The target is a zinicin-like metallopeptidase from Actinomycetes, possibly a single domain of it.

Target sequence: MPSDLPVYRSRAQAFDDLVLDAVERLERLWARELANVDFLVEDVPPVPPHGELSETIPFSRLETGPEDRARIVVYRRPVEIRTKDPDEMALLVHEAVVEEVANLLGMEPESVDPEN

The starting minibinder, 94 residues long: PPIEVVVERIPDGVQVDLTMRAENVASEAELEAIVAAGVQIGIDALRAATGSSPDTPLEIRARVLRSKYDDDDDPPAGGPREPIRIRIRVRILQ

Computed backbone of the complex, before any changes:
């Protein structure tokens, strides 16, 4: 395969790569704190039973998983709907990950990623 | 499953990046075995690229991402339901 051709990947793969990129960036500062955190992607958040009461669509959540491991879940469809280009999507994914790491560590987002 | 290995020569050394995809992983023990195999592949690729000894200190990082996609994906496209992405980096420290 010629080296200068783009490698095609699906939208789901591209989204997953953005999450991994965000985690790798934060691991430069917080590797120890993130070592026991699981990162996951789901397509959509849970739908409320009657669906009319919340105007806020979450991009992510933090939960406790097996063996008291923190789990950070990023929602793909809300992010895709909010953004129109790859750079904006990368920023929103990064911000979602930073927010949940901040929640996990009891810190402000600006303290988790000072260069954001 | 396919394994993509990239060897990069950087100003302060050499690193190997691997990306792996896993589907139908039945247990945490199976996942751990897959990650361990990937780490060894990365180490072997680094040694092949550099000629470094087995005693050369290495930095090794692994990150796993689990994804769960909607059940309404069309089966002819074969979209994964719960794919796992694994990134491994093996690097010689300068």
């Amino acid at each position: 395969m010629p080296s200068d051709l783009p490698v095609y990947r699906s939208r789901a793969q591209a989204f997953d790569d953005l999450v991994l990129d965000a985690v790798e960036r934060l691991e430069r500062l917080w590797a120890r704190e993130l070592a026991n955190v699981d990162f996951l992607v789901e397509d959509v958040p849970p739908v409320p039973p009657h669906g009319e009461l919340s105007e806020t669509i979450p991009f992510s959540r933090l939960e406790t998983g097996p063996e008291d491991r923190a789990r950070i879940v990023v929602y793909r469809r809300p992010v895709e709907i909010r953004t129109k280009d790859p750079d904006e999507m990368a920023l929103l994914v990064h911000e979602a990950v930073v927010e949940e790491v901040a929640n996990l560590l009891g810190m402000e987002p600006e303290s988790v990623d000072p260069e954001n | 499953p396919p394994i993509e290995v990239v060897v990069e020569r950087i100003p302060d050394g050499v690193q190997v990046d691997l990306t792996m995809r896993a589907e139908n992983v039945a247990s945490e023990a199976e996942l751990e075995a897959i990650v361990a195999a990937g780490v060894q592949i990365g180490i072997d690729a680094l040694r092949a690229a550099t000629g470094s000894s087995p005693d050369t200190p290495l930095e090794i990082r692994a990150r796993v991402l689990r994804s769960k996609y909607d059940d309404d994906d069309d089966p002819p496209a074969g979209g994964p339901r719960e794919p796992i992405r694994i990134r491994i980096r093996v690097r010689i420290l300068q």

The site pairs an acidic target helix, carrying D16, D17, D21, E24 and E27 around the hydrophobic L20, with a strand running through F39, L40 and V41. The binder's third strand pairs with that strand, and arginines on its fourth reach the helix. All structures and outcomes here are computed, and none has been checked by experiment.

## Step 1: S67T and D70R

Binder S67 hydrogen-bonds to target D16, while D70, in the following loop, makes a backbone hydrogen bond to target D43 despite their like charges. Against the starting design, the variant is predicted to bind far more weakly. T67 only grazes the target and R70 finds no stable partner, so the lost hydrogen bonds are a plausible cause.

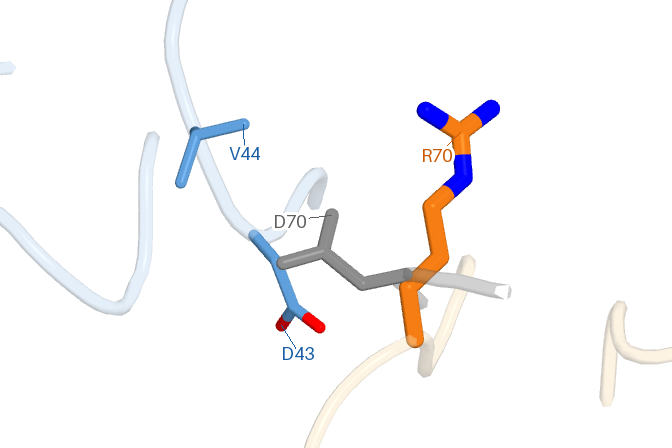
D70R beside target D43 and V44, with the old side chain gray, the new one orange and target residues blue. Throughout, dashed lines are the polar contacts of just the one model drawn; the text follows the consensus of the predictions, so the two can differ.

## Step 2: Y69N and R85N

Binder Y69 rests against target A12, D43 and R76 and hydrogen-bonds to D16; binder R85 engages target Q13 and D17. We'd expect binding on par with the starting design, which we keep. N69 hydrogen-bonds to target R76 and N85 to target D16, perhaps offsetting the losses.

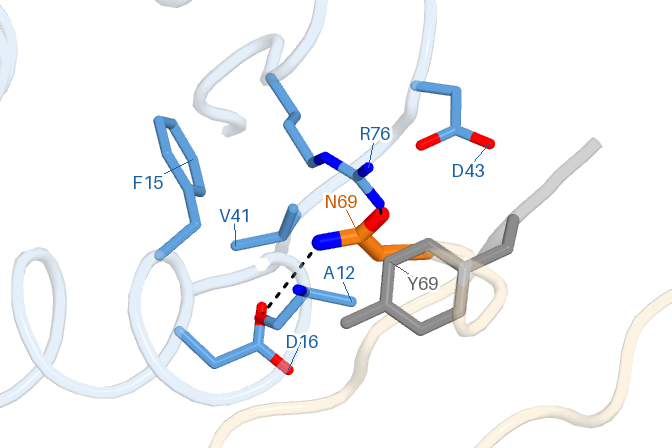
Y69N among target A12, D16, D43 and R76.

## Step 3: R66M and Y69E

Binder R66 pairs its backbone with target F39 and V41, and binder Y69 lies by target D16 and D43. These edits are likely very detrimental to binding. No reliable binding mode emerges, though a glutamate beside two acids suggests repulsion.

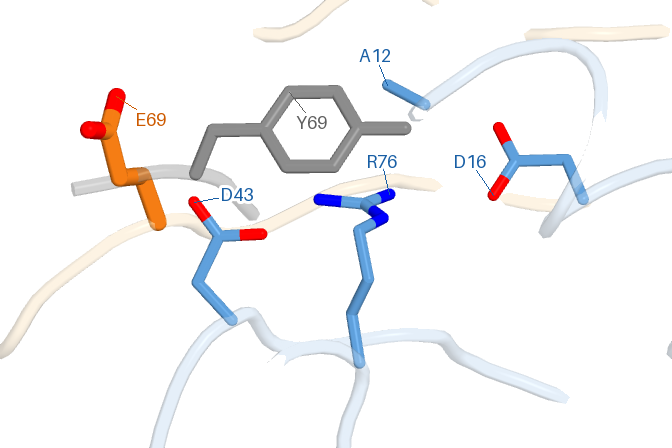
Y69E with target A12, D16, D43 and R76.

## Step 4: V64I and R87V

Binder V64 just brushes target F39, whereas R87 forms salt bridges with target D17, D21 and E24. With these edits, the target is predicted to be engaged less well. I64 remains peripheral and V87 keeps only the contact with target L20, pointing to the missing salt bridges.

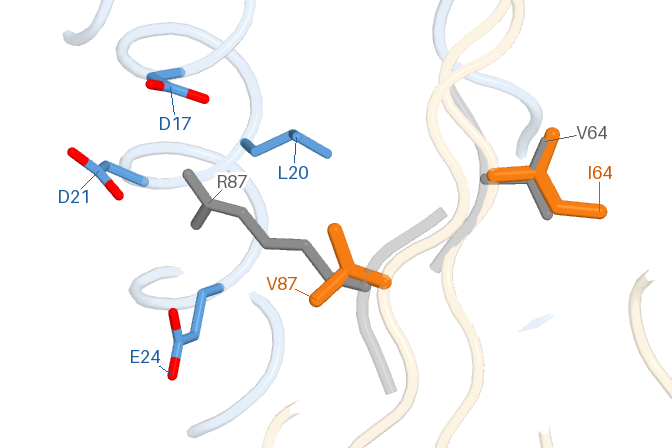
R87V and V64I, with target D17, L20, D21 and E24.

## Step 5: R66L and D70F

Binder R66 leans on target L40, and binder D70 sits against the like-charged target D43. The variant is predicted to bind more tightly and becomes the best design so far. L66 preserves the strand pairing and packing, while F70 only skims target R76. The binder shifts, gaining salt bridges from its D12 and E28 to target R28 and R71, respectively. Leucine may suit its hydrophobic neighbour, and removing the aspartate may ease repulsion, but we can't separate the two.

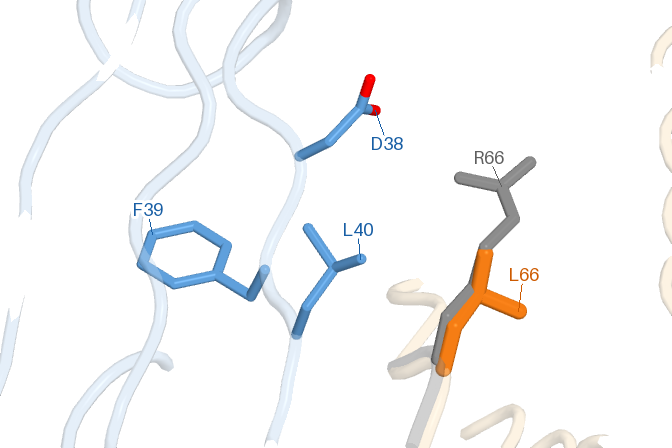
R66L beside target D38, F39 and L40.

## Step 6: D72E and R87H

Binder D72 has no lasting contact; R87 now touches target Q13, D16 and L20 and pairs with D17. We'd expect much weaker binding than for the best design so far. E72 gains a salt bridge to target R76, but H87 merely rests on target D16 and L20. As with valine, a shorter, largely neutral side chain probably serves this acidic patch poorly.

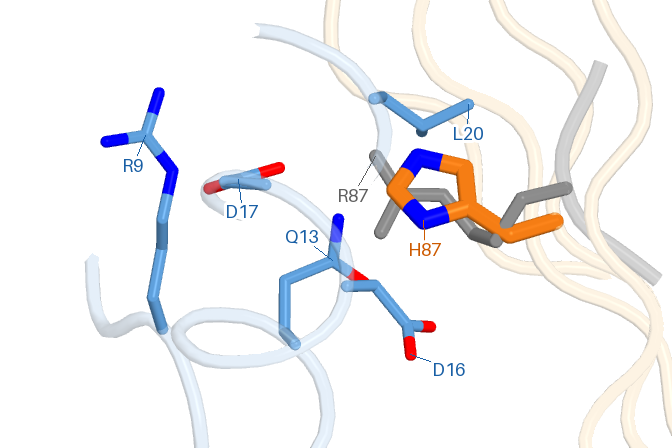
R87H with target R9, Q13, D16, D17 and L20.

## Step 7: V64F and D71W

Binder V64 is peripheral, while D71 hydrogen-bonds to the backbone of target A12 and pairs with target R76. The edits are likely to harm binding severely. The variant cannot be placed with confidence; lost polar contacts or added bulk could be responsible.

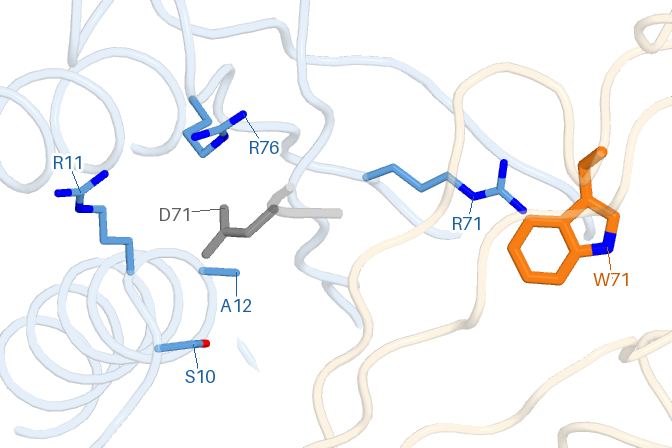
D71W laid onto the earlier design's pose, near target R11, A12 and R76.

## Step 8: R61A and D73P

Binder R61 forms a salt bridge with target E27, and binder D73 has no regular partner. With these edits, modelled engagement is worse. Neither new residue holds the target, so the cost may be the lost bridge or a loop constrained by proline.

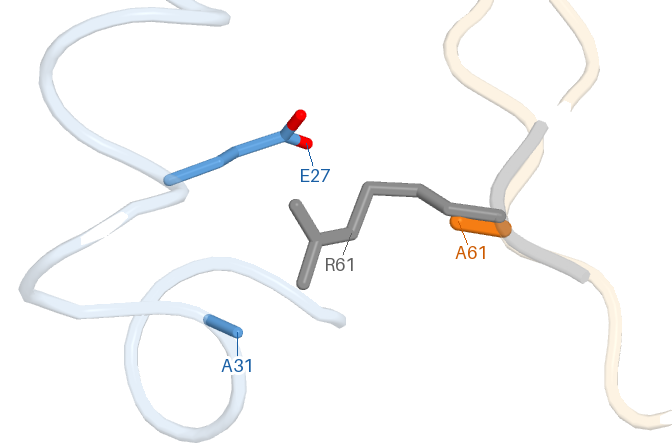
R61A beside target E27 and A31.

## Step 9: E4R and R81A

Binder E4 grazes target Q13, and binder R81 makes no persistent contact. The variant is predicted to bind more tightly, so both edits join the best design so far. R4 only brushes target V7, Y8 and Q13, and binder A81 stays free. Elsewhere, binder Y69 gains target F15 and binder R85 reaches the backbone of target A12. The edited residues' own contacts don't explain the gain.

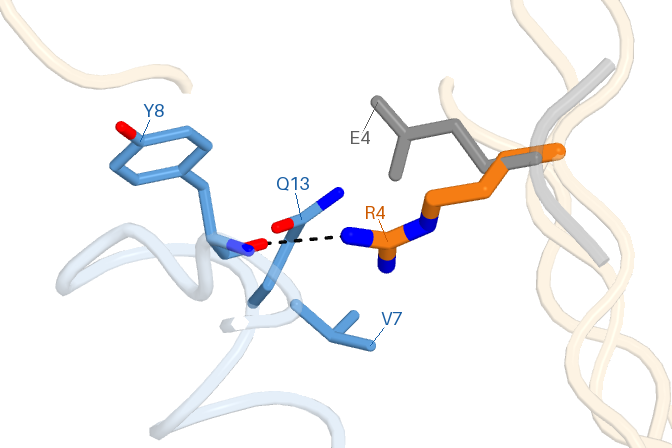
E4R near target V7, Y8 and Q13.

## Step 10: Y69R and E82R

Binder Y69 now nestles against target A12, F15 and R76; binder E82 is unengaged. We'd expect weaker binding than for the best design so far. The binder shifts, with R69 bridging to target E42 and E63, and R82 to target D16 and D43. These bridges apparently don't repay the loss of the tyrosine's packing and binder S67's hydrogen bond.

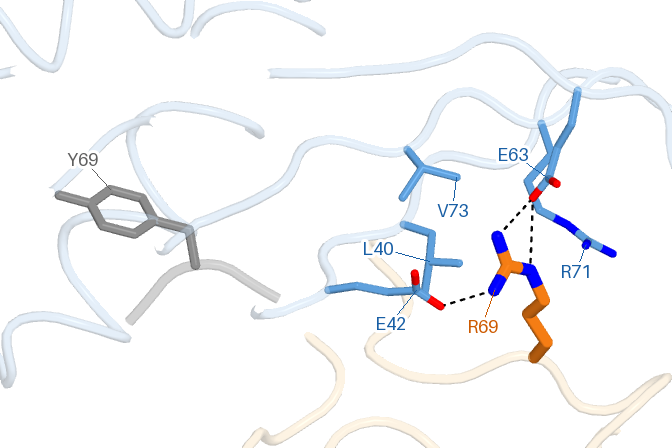
Y69R near target L40, E42, E63 and R71, with the old binder laid onto the new pose.

## Step 11: K68E and I92P

Binder K68 pairs its backbone with target V41, while binder I92 has no stable contact. The edits are likely very damaging to binding. The pose moves, and E68 keeps its backbone bond but presses against target E42. Repulsion there is plausible, as is proline distorting the binder's fourth strand.

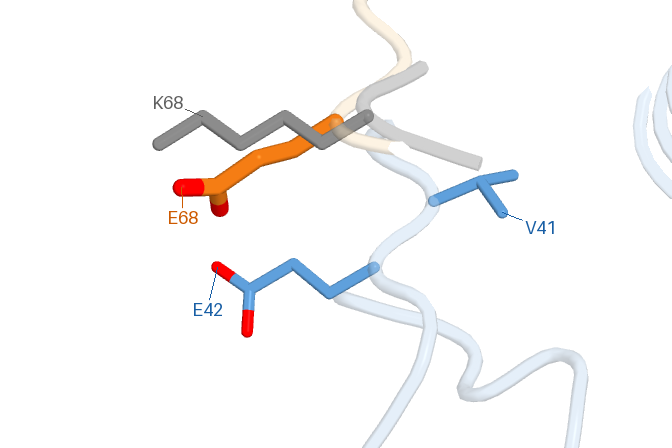
K68E beside target V41 and E42.

## Step 12: N24D and F70E

Binder N24 holds nothing on the target, and F70 only skims target A12. With these edits, predicted engagement is far worse. E70 makes a backbone hydrogen bond to target D43, but the binder shifts, its L65 losing target V19 and its Y69 losing target F15. An acid at position 70 may favor a less well-packed arrangement.

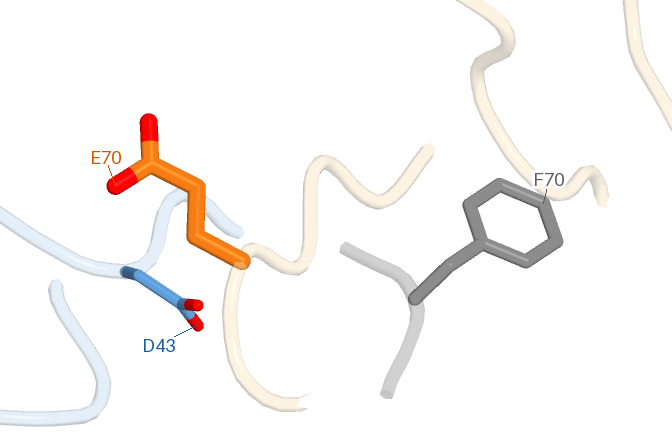
F70E beside target D43, with the old binder laid onto the new pose.

## Step 13: K68E and F70E

Binder K68 bonds to the backbone of target V41, and binder F70 is marginal to the interface. The variant is predicted to bind far more weakly. It has no dependable pose, possibly because an already acidic loop brings more negative charge toward target E42 and D43.

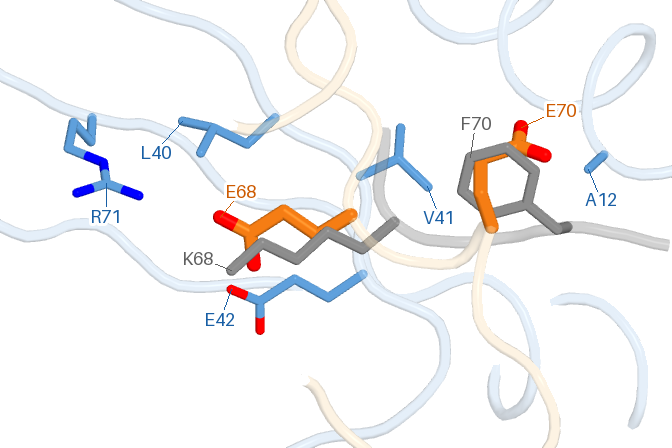
K68E and F70E with target A12, L40, V41, E42 and R71.

## Step 14: L65I and L66I

Binder L65 sits between helix and strand, touching target D16, V19, L20, F39, L40 and V41; binder L66 pairs with the strand. We'd expect much weaker binding. I66 keeps its contacts, but I65 retains only target L20, suggesting that branching near the backbone fits this pocket poorly.

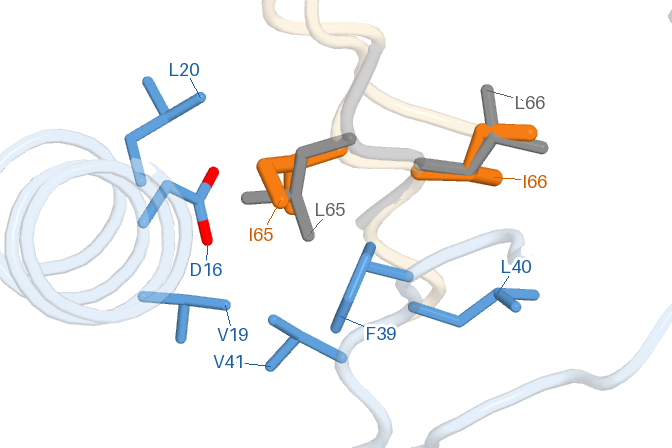
L65I and L66I among target D16, V19, L20, F39, L40 and V41.

## Step 15: N24D and Y69R

Binder N24 lacks a partner, while Y69 lies against target A12, F15 and R76. The edits are likely detrimental to binding. In a shifted pose, R69 pairs with target D16 but loses F15 and approaches the like-charged R76, probably a poor exchange.

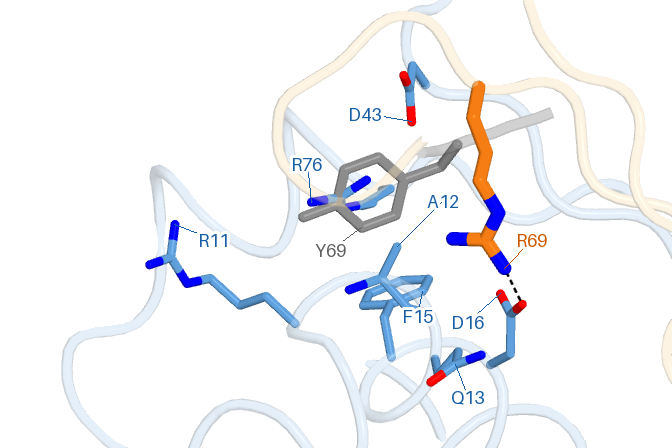
Y69R among target A12, F15, D16 and R76.

## Step 16: S67T and Y69F

Binder S67 hydrogen-bonds to target D16, and Y69 occupies the patch around target F15. With these edits, the target is predicted to be engaged less well. T67 keeps the hydrogen bond this time, but F69 moves to target E42 and D43. The tyrosine hydroxyl may help position the ring, though threonine could share the blame.

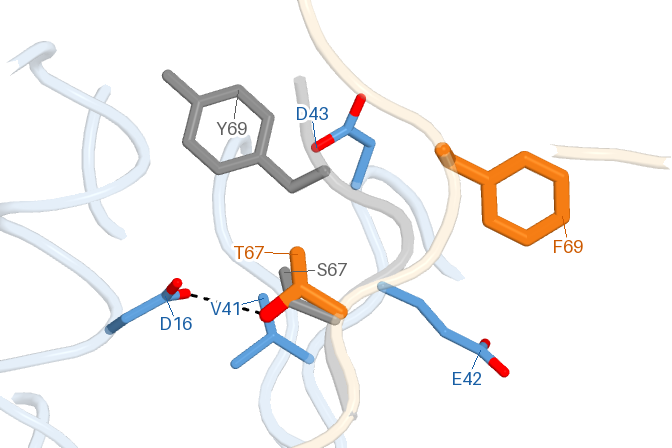
Y69F and S67T near target D16, V41, E42 and D43, with the old binder laid onto the new pose.

## What the target wants

The best design overall comes from step 9 and carries E4R, R66L, D70F and R81A. It is predicted to bind far better than the start, with a confidently modelled interface.

Its sequence: PPIRVVVERIPDGVQVDLTMRAENVASEAELEAIVAAGVQIGIDALRAATGSSPDTPLEIRARVLLSKYFDDDDPPAGGPAEPIRIRIRVRILQ

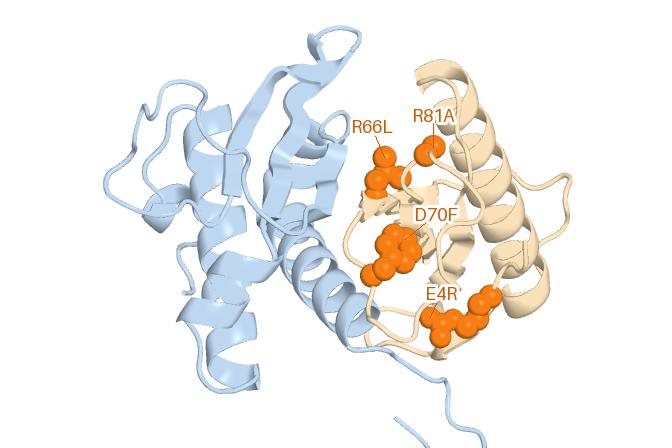
The final complex, with the target pale blue, the binder pale orange and side chains that differ from the start as orange spheres.

The predictions favor a binder whose backbone at positions 66 and 68 pairs with target F39 and V41, with leucine at 65 filling the pocket between strand and helix. On either side, binder R63 bridges to target E27 and binder S67 hydrogen-bonds to target D16. Tyrosine suits binder position 69, although asparagine is tolerated alongside R85N.

They also favor arginines facing the acidic helix: binder R87, R89 and R91 span target D16 through E24, and variants lacking binder R87 or R61 fare worse. They disfavor glutamate at binder positions 68 to 70, isoleucine at 65, and new salt bridges bought at the expense of existing packing. Every edit came paired with another, so these single-position preferences remain inferences.